Client: Which surface of the target does my nanobody cover? The target is a flagellar protein from Aneurinibacillus, possibly just one domain of it.
Target sequence: MSFDVSNCPRCGRLFRKVRQNVCPSCVKEIDQEYEKVYKFMRKKENRSCNVHDLSEATGVSINQITMFILEGRLSIENNPNMSYPCRSCGGPIRSGSICEKCAGNLKKIASYMKEDEQKRQEEAERRKREQSALYRSGHNE
Starting binder sequence: QVQLVESGGGLVQAEGSLRLSCLVSGDVPILNLIGWYRQAPGKQREFVARILGSGRIDYADSVRGRFTISKDNSKKTLYLQMGSLQPEDTAVYYCRLYQGDEYWGQGTQVTVSS

Here is the predicted structure of the unmutated complex.
């Protein structure tokens, strides 16, 4: 058994982290929240409801509902008006964790970082050649 | 504690009208996600009408045009005005509220005679 003690990211209480990332009481609460959400969504008259209706009806936060969807526990396939917030900008999405706009911005940042690293490597190699040439020049004479 | 008490049921002739009330008690500041269901003998409970948080009103196809749902937040009362009643509308009518949990009233009997 692990001896890790962590603050529960949901409630802030200290707990022994064994298998779960949240404390045992929060695990129970999350399971109860999932059951409420599932029961609401399976009813035909609720298929047209949006995420705000679901949250208000069940008392489950939109953040927690989003986590159920991202974890694959909750499908919104049969709920056409359901969307959840992009984890980066908060805009509505129906799949993935971030919207296309935010995904594009991350690709741009990654490209700049790769280009900057390449420039640093080229500068380091140029300096190595200059040091080697200086050494040979001074040595031969 | 949240409690729902329906009233206004009774016996009425076909093509008649009836008004149901649902009094909500407890800490319920606004009557949102509240509606009516009904259950005829030997049948499953079915959706009738509801009011959503946005103010949108949904009706079952079987009652659209004949029933009108409304609410009075100051009196904490949900209403169902039922017109052009038919024998197939005979059922126990239940009030249902979603507020973190699902709350039901005990129901009121509506009987429509031919």
């Amino acid at each position: 058994m692990s001896f890790d003690v962590s603050n529960c990211p949901r409630c802030g209480r200290l707990f022994r982290k064994v298998r779960q990332n949240v404390c045992p009481s929060c695990v129970k609460e999350i399971d109860q929240e999932y059951e409420k959400v599932y029961k609401f969504m399976r009813k035909k008259e609720n298929r047209s409801c949006n995420v705000h209706d679901l949250s208000e009806a069940t008392g489950v936060s939109i953040n927690q509902i989003t986590m159920f969807i991202l974890e694959g526990r909750l499908s919104i396939e049969n709920n056409p008006n359901m969307s959840y917030p992009c984890r980066s900008c908060g805009g509505p999405i129906r799949s993935g964790s971030i919207c296309e706009k935010c995904a594009g911005n991350l690709k741009k940042i990654a490209s700049y970082m790769k280009e900057d690293e390449q420039k640093r490597q080229e500068e380091a190699e140029r300096r190595k050649r200059e040091q080697s040439a200086l050494y040979r020049s001074g040595h031969n004479e | 504690q949240v409690q729902l008490v329906e009233s206004g049921g009774g016996l009425v002739q076909a093509e008649g009208s009836l008004r149901l009330s649902c009094l909500v008690s407890g800490d319920v500041p606004i009557l949102n996600l509240i509606g009516w269901y009904r259950q005829a003998p030997g049948k499953q409970r079915e959706f009738v009408a509801r009011i959503l948080g946005s103010g949108r009103i949904d009706y079952a196809d079987s009652v659209r045009g004949r029933f009108t749902i409304s609410k009075d937040n100051s009196k904490k009362t949900l209403y169902l005005q039922m017109g052009s009643l038919q024998p197939e509308d005979t059922a126990v009518y239940y009030c249902r509220l979603y507020q973190g949990d699902e709350y039901w009233g005990q129901g009121t009997q509506v009987t429509v005679s031919s």

Consultant: Numbering each chain sequentially as shown, it covers a mostly helical face. Target K36, F40 and K43 give a positive, partly greasy area, E45, N46 and S48 a polar edge, and E56 and A57 another helix. In CDR1, binder N32 hydrogen-bonds to target E56 and L33 packs against E56 and A57. In the framework, Y37 and F47 rest on target E45. In CDR2, R50 reaches E45 and N46, and R56 reaches S48. In CDR3, Y98 packs on F40 and A57 and hydrogen-bonds to K43, G100 makes backbone hydrogen bonds to K36 and A57, and E102 forms a salt bridge with K43. Structures and binding changes alike are computed by a model scoring predicted interfaces; nothing here is measured.

Client: First step: I'm thinking about G100T in CDR3. Worth it?

Consultant: Probably not; binding is predicted to fall by a large margin. G100 bonds through its backbone to target K36 and A57, and the model finds no reliable placement for T100. Threonine's bulkier, branched side chain may not fit here. The incumbent stays the starting design.

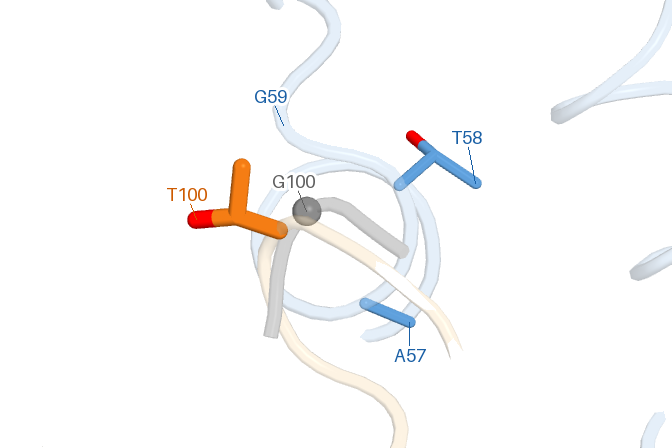
G100T, laid onto the earlier design's pose, near target A57, T58 and G59, with the old side chain gray, the new one orange and the target blue. Here and below, any dashes link polar atoms that lie close in one sampled model; the description keeps to bonds found in a majority of the models.

Client: Would G53P, in CDR2, give me a better binder than the incumbent?

Consultant: No, a much worse one is predicted. G53 only grazes target D53 and E56, so there is little contact to lose, and P53 gets no dependable pose. The contacts don't explain the size of the drop. The incumbent is unchanged.

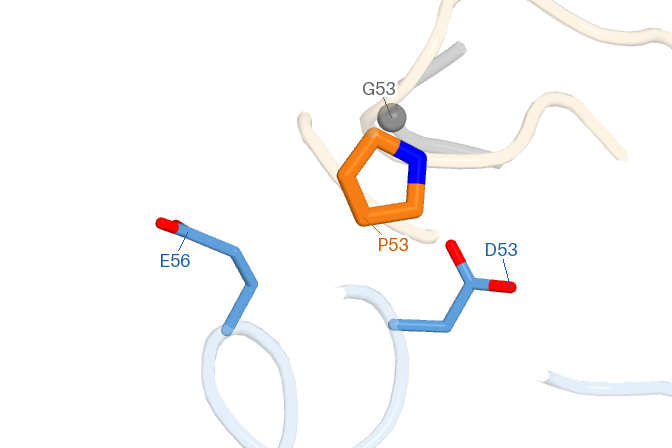
G53P beside target D53 and E56.

Client: Are L33P in CDR1 and G100S in CDR3, made together, harmful or helpful to the complex?

Consultant: Harmful, with a large predicted loss. L33 lies against target E56 and A57, while G100 supplies the backbone bonds to K36 and A57; neither replacement is placed with confidence. Proline offers less greasy surface than leucine, which may contribute, but the pair can't be separated. The incumbent stands.

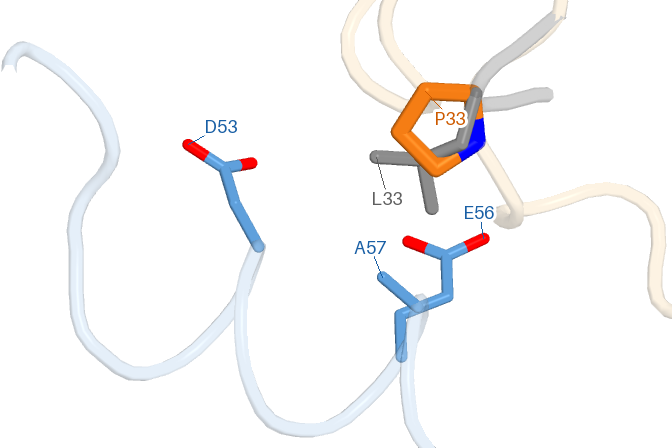
L33P, laid onto the earlier design's pose, near target D53, E56 and A57.

Client: True or false: the CDR3 pair Y98D and G100L would cost the binder some of its binding.

Consultant: True; a large loss is predicted. Y98 packs on target F40 and A57 and bonds to K43, and G100 holds K36 and A57. The new residues have no trustworthy pose. D98 could suit K43's charge, but it has no aromatic ring to set against F40, a likely part of the problem. Neither mutation is kept.

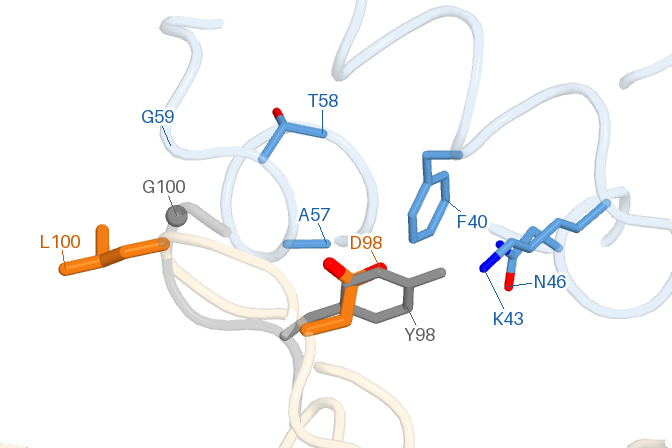
Y98D and G100L, laid onto the earlier design's pose, near target F40, K43, N46, A57, T58 and G59.

Client: Is complex formation favoured or disfavoured by G100I alone?

Consultant: Strongly disfavoured, by prediction. The glycine's backbone bonds to target K36 and A57 can't be confirmed once I100 is in place, because the model is unsure where it sits. Isoleucine is large and branched, so crowding is a reasonable inference. The incumbent remains the starting design.

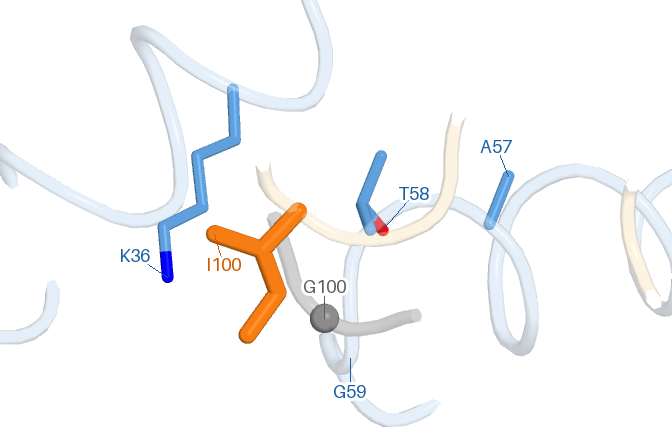
G100I near target K36, A57, T58 and G59.

Client: I'm thinking about Y98F with E102L, both in CDR3. Worth it?

Consultant: Probably not; a large fall in binding is predicted. F98 keeps the ring that packs on target F40 and A57 but lacks the hydroxyl needed to hydrogen-bond to K43. L102 lacks the charge that pairs with that same lysine. Losing both polar links to K43 may be what hurts, though no clear pose shows it. The incumbent holds.

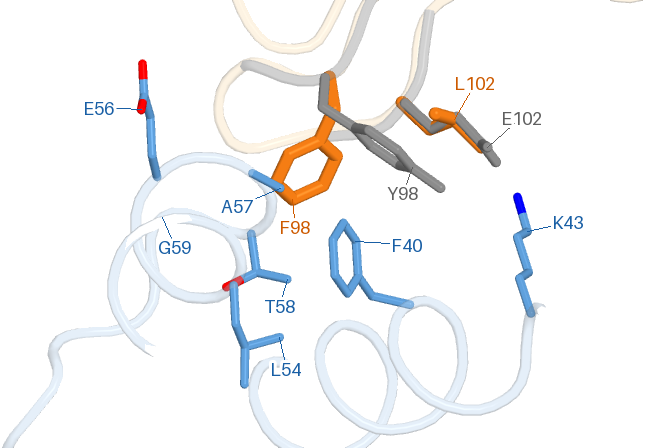
Y98F and E102L, laid onto the earlier design's pose, near target F40, K43, L54, E56, A57, T58 and G59.

Client: Would G53N in CDR2 plus G100F in CDR3 give me a better binder than the incumbent?

Consultant: No, a far worse one is expected. G53 makes only slight contact with target D53 and E56; G100 carries the backbone bonds to K36 and A57. Neither new side chain is confidently positioned. Phenylalanine's bulk at 100 is a plausible cause, but N53 isn't tested separately. Both are dropped.

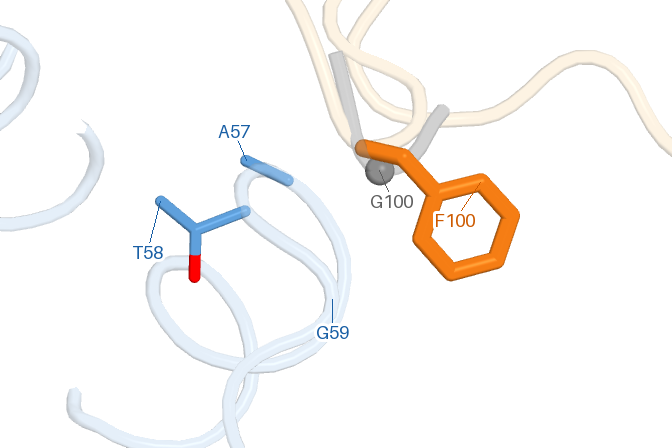
G100F near target A57, T58 and G59.

Client: Are N32R and L33F, neighbours in CDR1, harmful or helpful to the complex?

Consultant: Helpful; a plain gain is predicted. N32 has a hydrogen bond to target E56; R32 packs on that residue and forms a salt bridge with it. L33 packs on E56 and A57; F33 reaches F40, D53 and A57 instead. G100 and D101 also gain backbone bonds, to E56 and A57, while R56 loses S48. Opposite charges at E56 and an aromatic partner for F40 plausibly help, though the shares are unknown. Both mutations carry forward in the new incumbent.

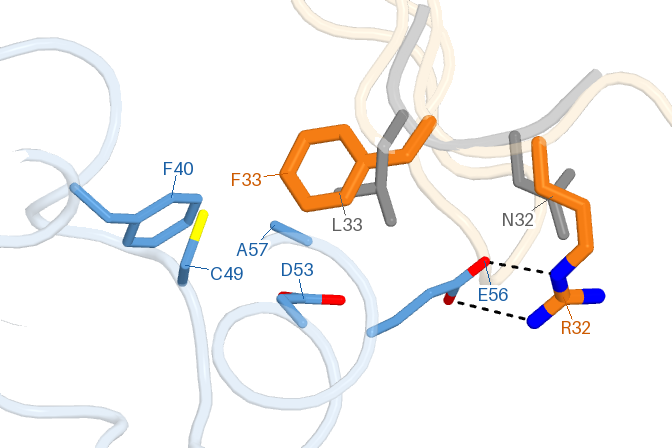
N32R and L33F near target F40, C49, D53, E56 and A57.

Client: True or false: D101W and E102R in CDR3 would cost the new incumbent some of its binding.

Consultant: True; the predicted loss is large. D101 contacts target A57 through its backbone, and E102 pairs with K43. Neither substitute has a dependable pose. R102 would put positive charge near a positive lysine, a likely penalty, but W101 changes at the same time. The incumbent keeps D101 and E102.

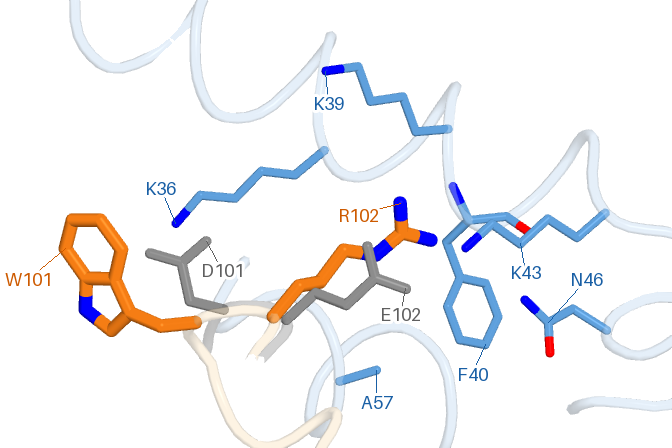
D101W and E102R, laid onto the earlier design's pose, near target K36, K39, F40, K43, N46 and A57.

Client: Is complex formation favoured or disfavoured by G100V?

Consultant: Strongly disfavoured, according to the model. G100 has backbone bonds to target K36, E56 and A57; V100 has none of them and only brushes K36, T58 and G59. R32's packing on E56, Y37's on E45 and D101's bond to A57 also go, and binder R96 comes near K43, like charge against like. Valine's branched bulk may disturb this tight stretch. The incumbent is retained.

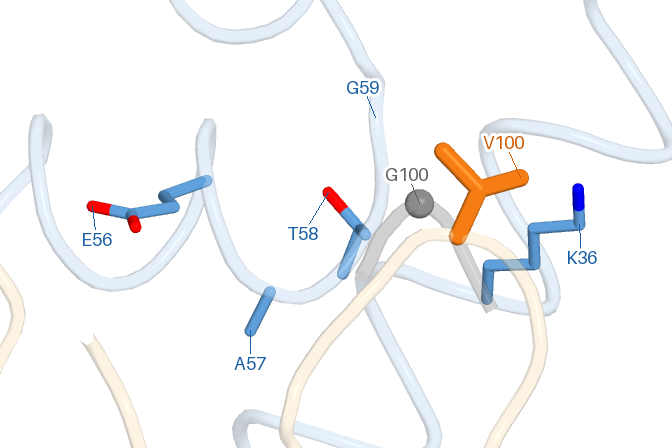
G100V near target K36, E56, A57, T58 and G59.

Client: I'm thinking about R50Q in CDR2 together with G100S in CDR3. Worth it?

Consultant: Probably, yes. A plain gain in binding is predicted. R50 bonds to the backbone of target E45 and to N46, and packs on E45; Q50 keeps only the bond to E45's backbone. S100 preserves all the backbone bonds to K36, E56 and A57, perhaps because serine is small, and R56 regains its bond to S48. The contacts don't show fully why the pair gains, or which mutation matters more. Both join the incumbent.

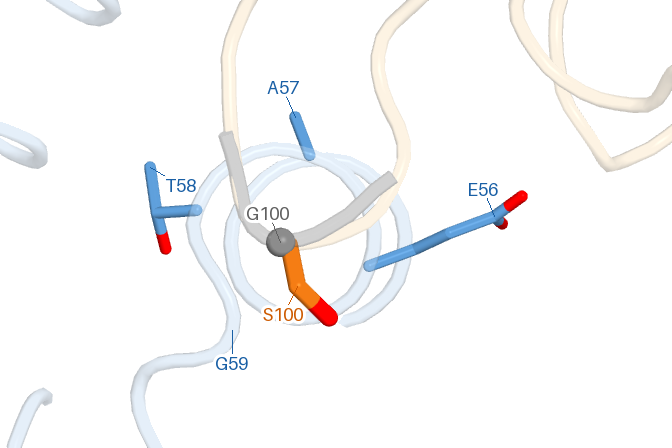
G100S near target E56, A57, T58 and G59.

Client: Would R32I in CDR1 plus S100H in CDR3 give me a better binder than the incumbent?

Consultant: No, a much worse one is predicted. R32 packs on target E56 and pairs with its charge; I32 merely grazes it. H100 keeps the backbone bonds to K36 and A57 and packs on G59, but loses the one to E56, and D101 loses A57. Uncharged isoleucine can't answer E56's negative charge, a probable part of the loss. R32 and S100 stay.

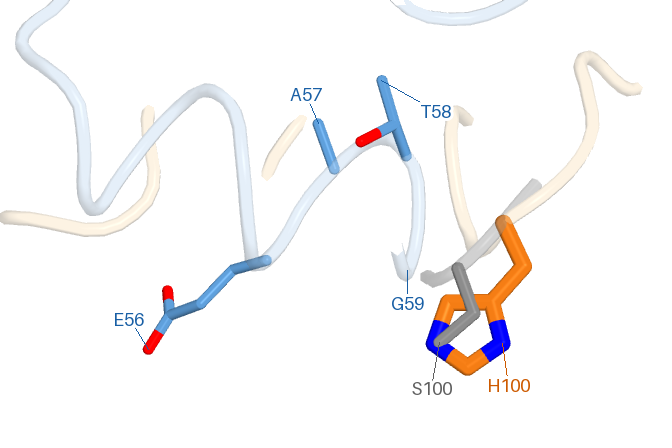
S100H near target E56, A57, T58 and G59.

Client: Are G53Y and R56I, both in CDR2, harmful or helpful to the complex?

Consultant: Harmful, and by a wide predicted margin. G53 has only faint contact with target E56, while R56 hydrogen-bonds to S48. Neither Y53 nor I56 is placed reliably. Isoleucine's side chain can't hydrogen-bond to S48, which may account for some of the loss; the effect of Y53 can't be isolated. The incumbent is unaltered.

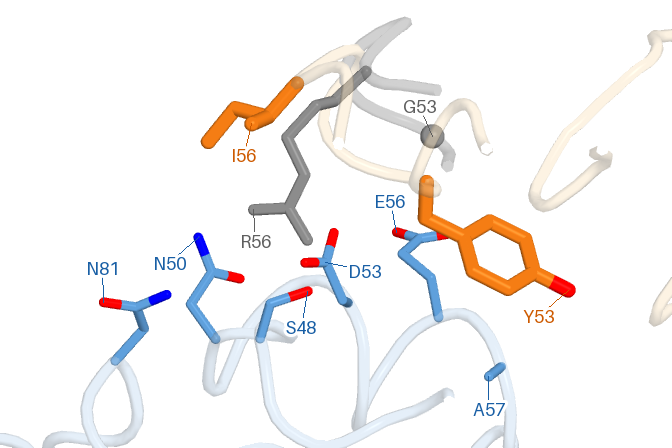
G53Y and R56I near target S48, N50, D53, E56, A57 and N81.

Client: True or false: G53P, tried now on the incumbent, would cost the binder some of its binding.

Consultant: False; it gains binding, by a plain margin in the prediction. G53 barely meets target E56, whereas P53 packs on both D53 and E56. The added side-chain surface probably helps. The same mutation fares badly on the starting design, so its value seems to depend on the surrounding changes, though the contacts don't say which. P53 enters the incumbent.

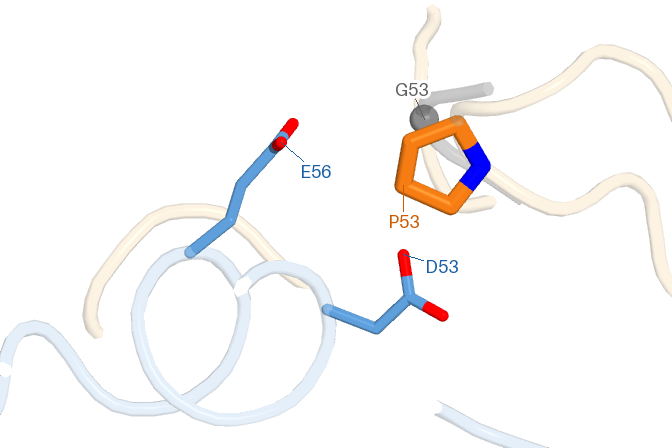
G53P near target D53 and E56.

Client: Is complex formation favoured or disfavoured by R56Y in CDR2 with S100T in CDR3?

Consultant: Strongly disfavoured, the model predicts. R56 bonds to target S48, and S100 holds K36, E56 and A57 through its backbone. With Y56 and T100, neither position has a settled pose. Threonine is bulkier than serine, which may matter at 100, but Y56 could share the blame. The incumbent keeps R56 and S100.

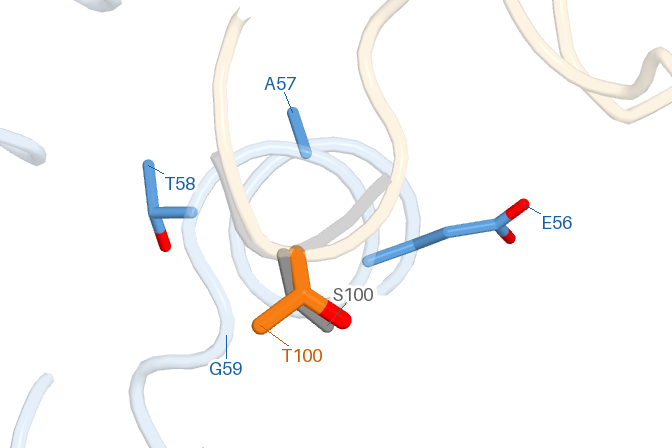
S100T, laid onto the earlier design's pose, near target E56, A57, T58 and G59.

Client: I'm thinking about F33N in CDR1 and Q50Y in CDR2. Worth it?

Consultant: Probably not; binding is predicted to fall heavily. F33 packs on target F40, D53 and A57, and Q50 bonds to E45's backbone. The model can't position N33 or Y50 with any certainty. Asparagine is polar and has no ring to offer F40, a likely cost, but Y50's effect is unresolved. Neither is adopted.

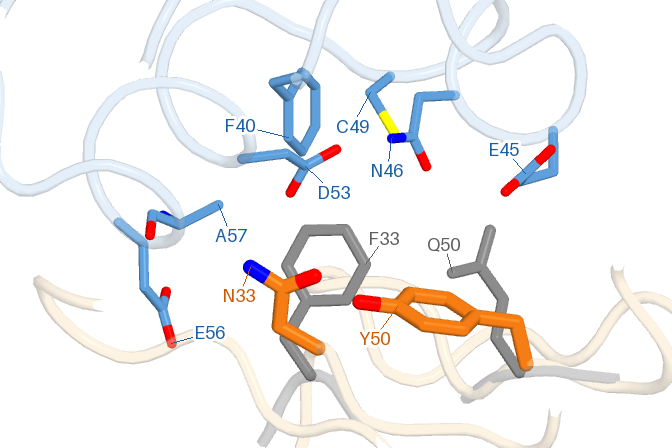
F33N and Q50Y, laid onto the earlier design's pose, near target F40, E45, N46, C49, D53, E56 and A57.

Client: Would Y98R and E102Y, both in CDR3, give me a better binder than the incumbent?

Consultant: No, a far worse one is predicted. In the incumbent, Y98 packs on target F40 and A57 and bonds to N46, while E102 pairs with K39 and K43. The replacements have no convincing pose. Y102 lacks the negative charge those lysines call for, and that probably hurts, alongside whatever R98 does. The incumbent stays put.

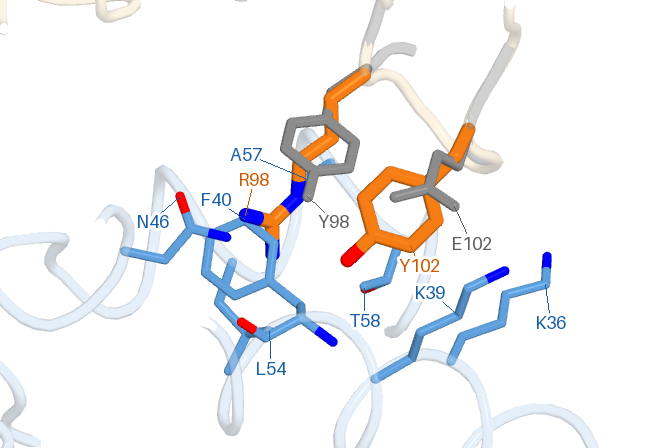
Y98R and E102Y, laid onto the earlier design's pose, near target K36, K39, F40, N46, L54, A57 and T58.

Client: Are R32K in CDR1 and D58E in CDR2 harmful or helpful to the complex?

Consultant: Harmful; a plain loss is predicted, not a drastic one. K32 keeps the salt bridge to target E56 and bonds to its backbone, but loses R32's packing there. E58 gains a bond to S48, where D58 has only marginal contact. E102 loses its pairing with K39, which may outweigh the gains. The two mutations can't be told apart, and neither is kept.

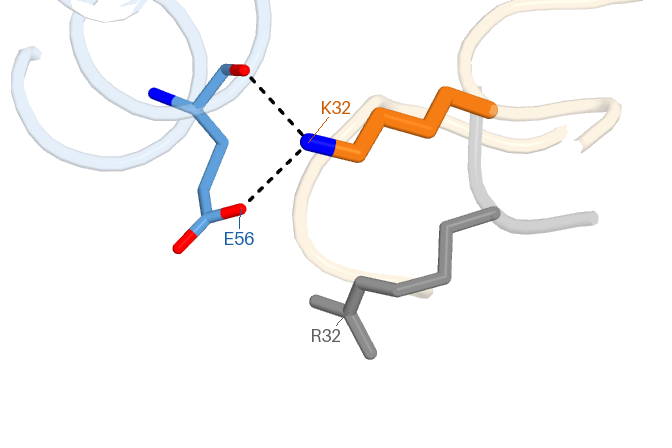
R32K near target E56.

Client: So which design is the overall best?

Consultant: The incumbent carrying N32R, L33F, R50Q, G53P and G100S. It is predicted to bind far better than the starting design, with a confidently modelled interface.
Final binder sequence: QVQLVESGGGLVQAEGSLRLSCLVSGDVPILRFIGWYRQAPGKQREFVAQILPSGRIDYADSVRGRFTISKDNSKKTLYLQMGSLQPEDTAVYYCRLYQSDEYWGQGTQVTVSS

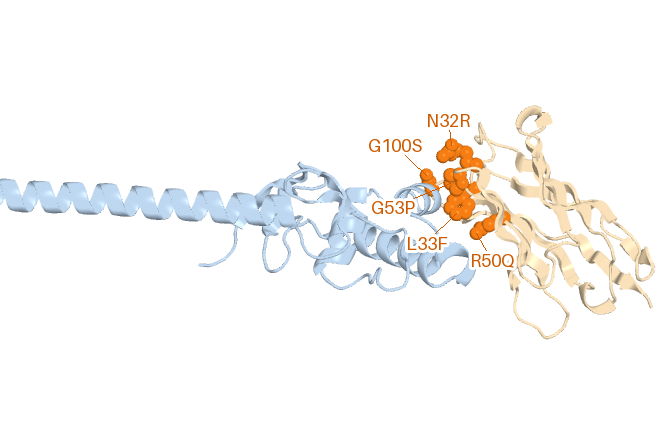
The whole final complex, with the target pale blue, the binder pale orange and the side chains that differ from the start shown as orange spheres.

Client: What does this target want from a binder?

Consultant: The predictions favor a positive side chain at binder 32 to meet target E56, with arginine in the best design, and an aromatic one at 33 to pack near F40 and A57. They favor keeping Y98 for F40 and A57, and a negative E102 for K39 and K43. Every replacement tried at 98 or 102 loses heavily, though always alongside another change.

At 100, keep the side chain small. Threonine, isoleucine and valine each fail alone on a glycine background, and larger residues fail in pairs. Serine is carried forward with R50Q, yet fails beside L33P, so it isn't safe in every setting. Proline at 53 helps only in the later background. Q50 is acceptable in the best design, and R56 is worth keeping for S48, though its replacements are tested only in pairs. Avoid uncharged residues at 32 or 102, positive charge at 102, and bulk at 100. Whether any of these designs really binds remains unknown.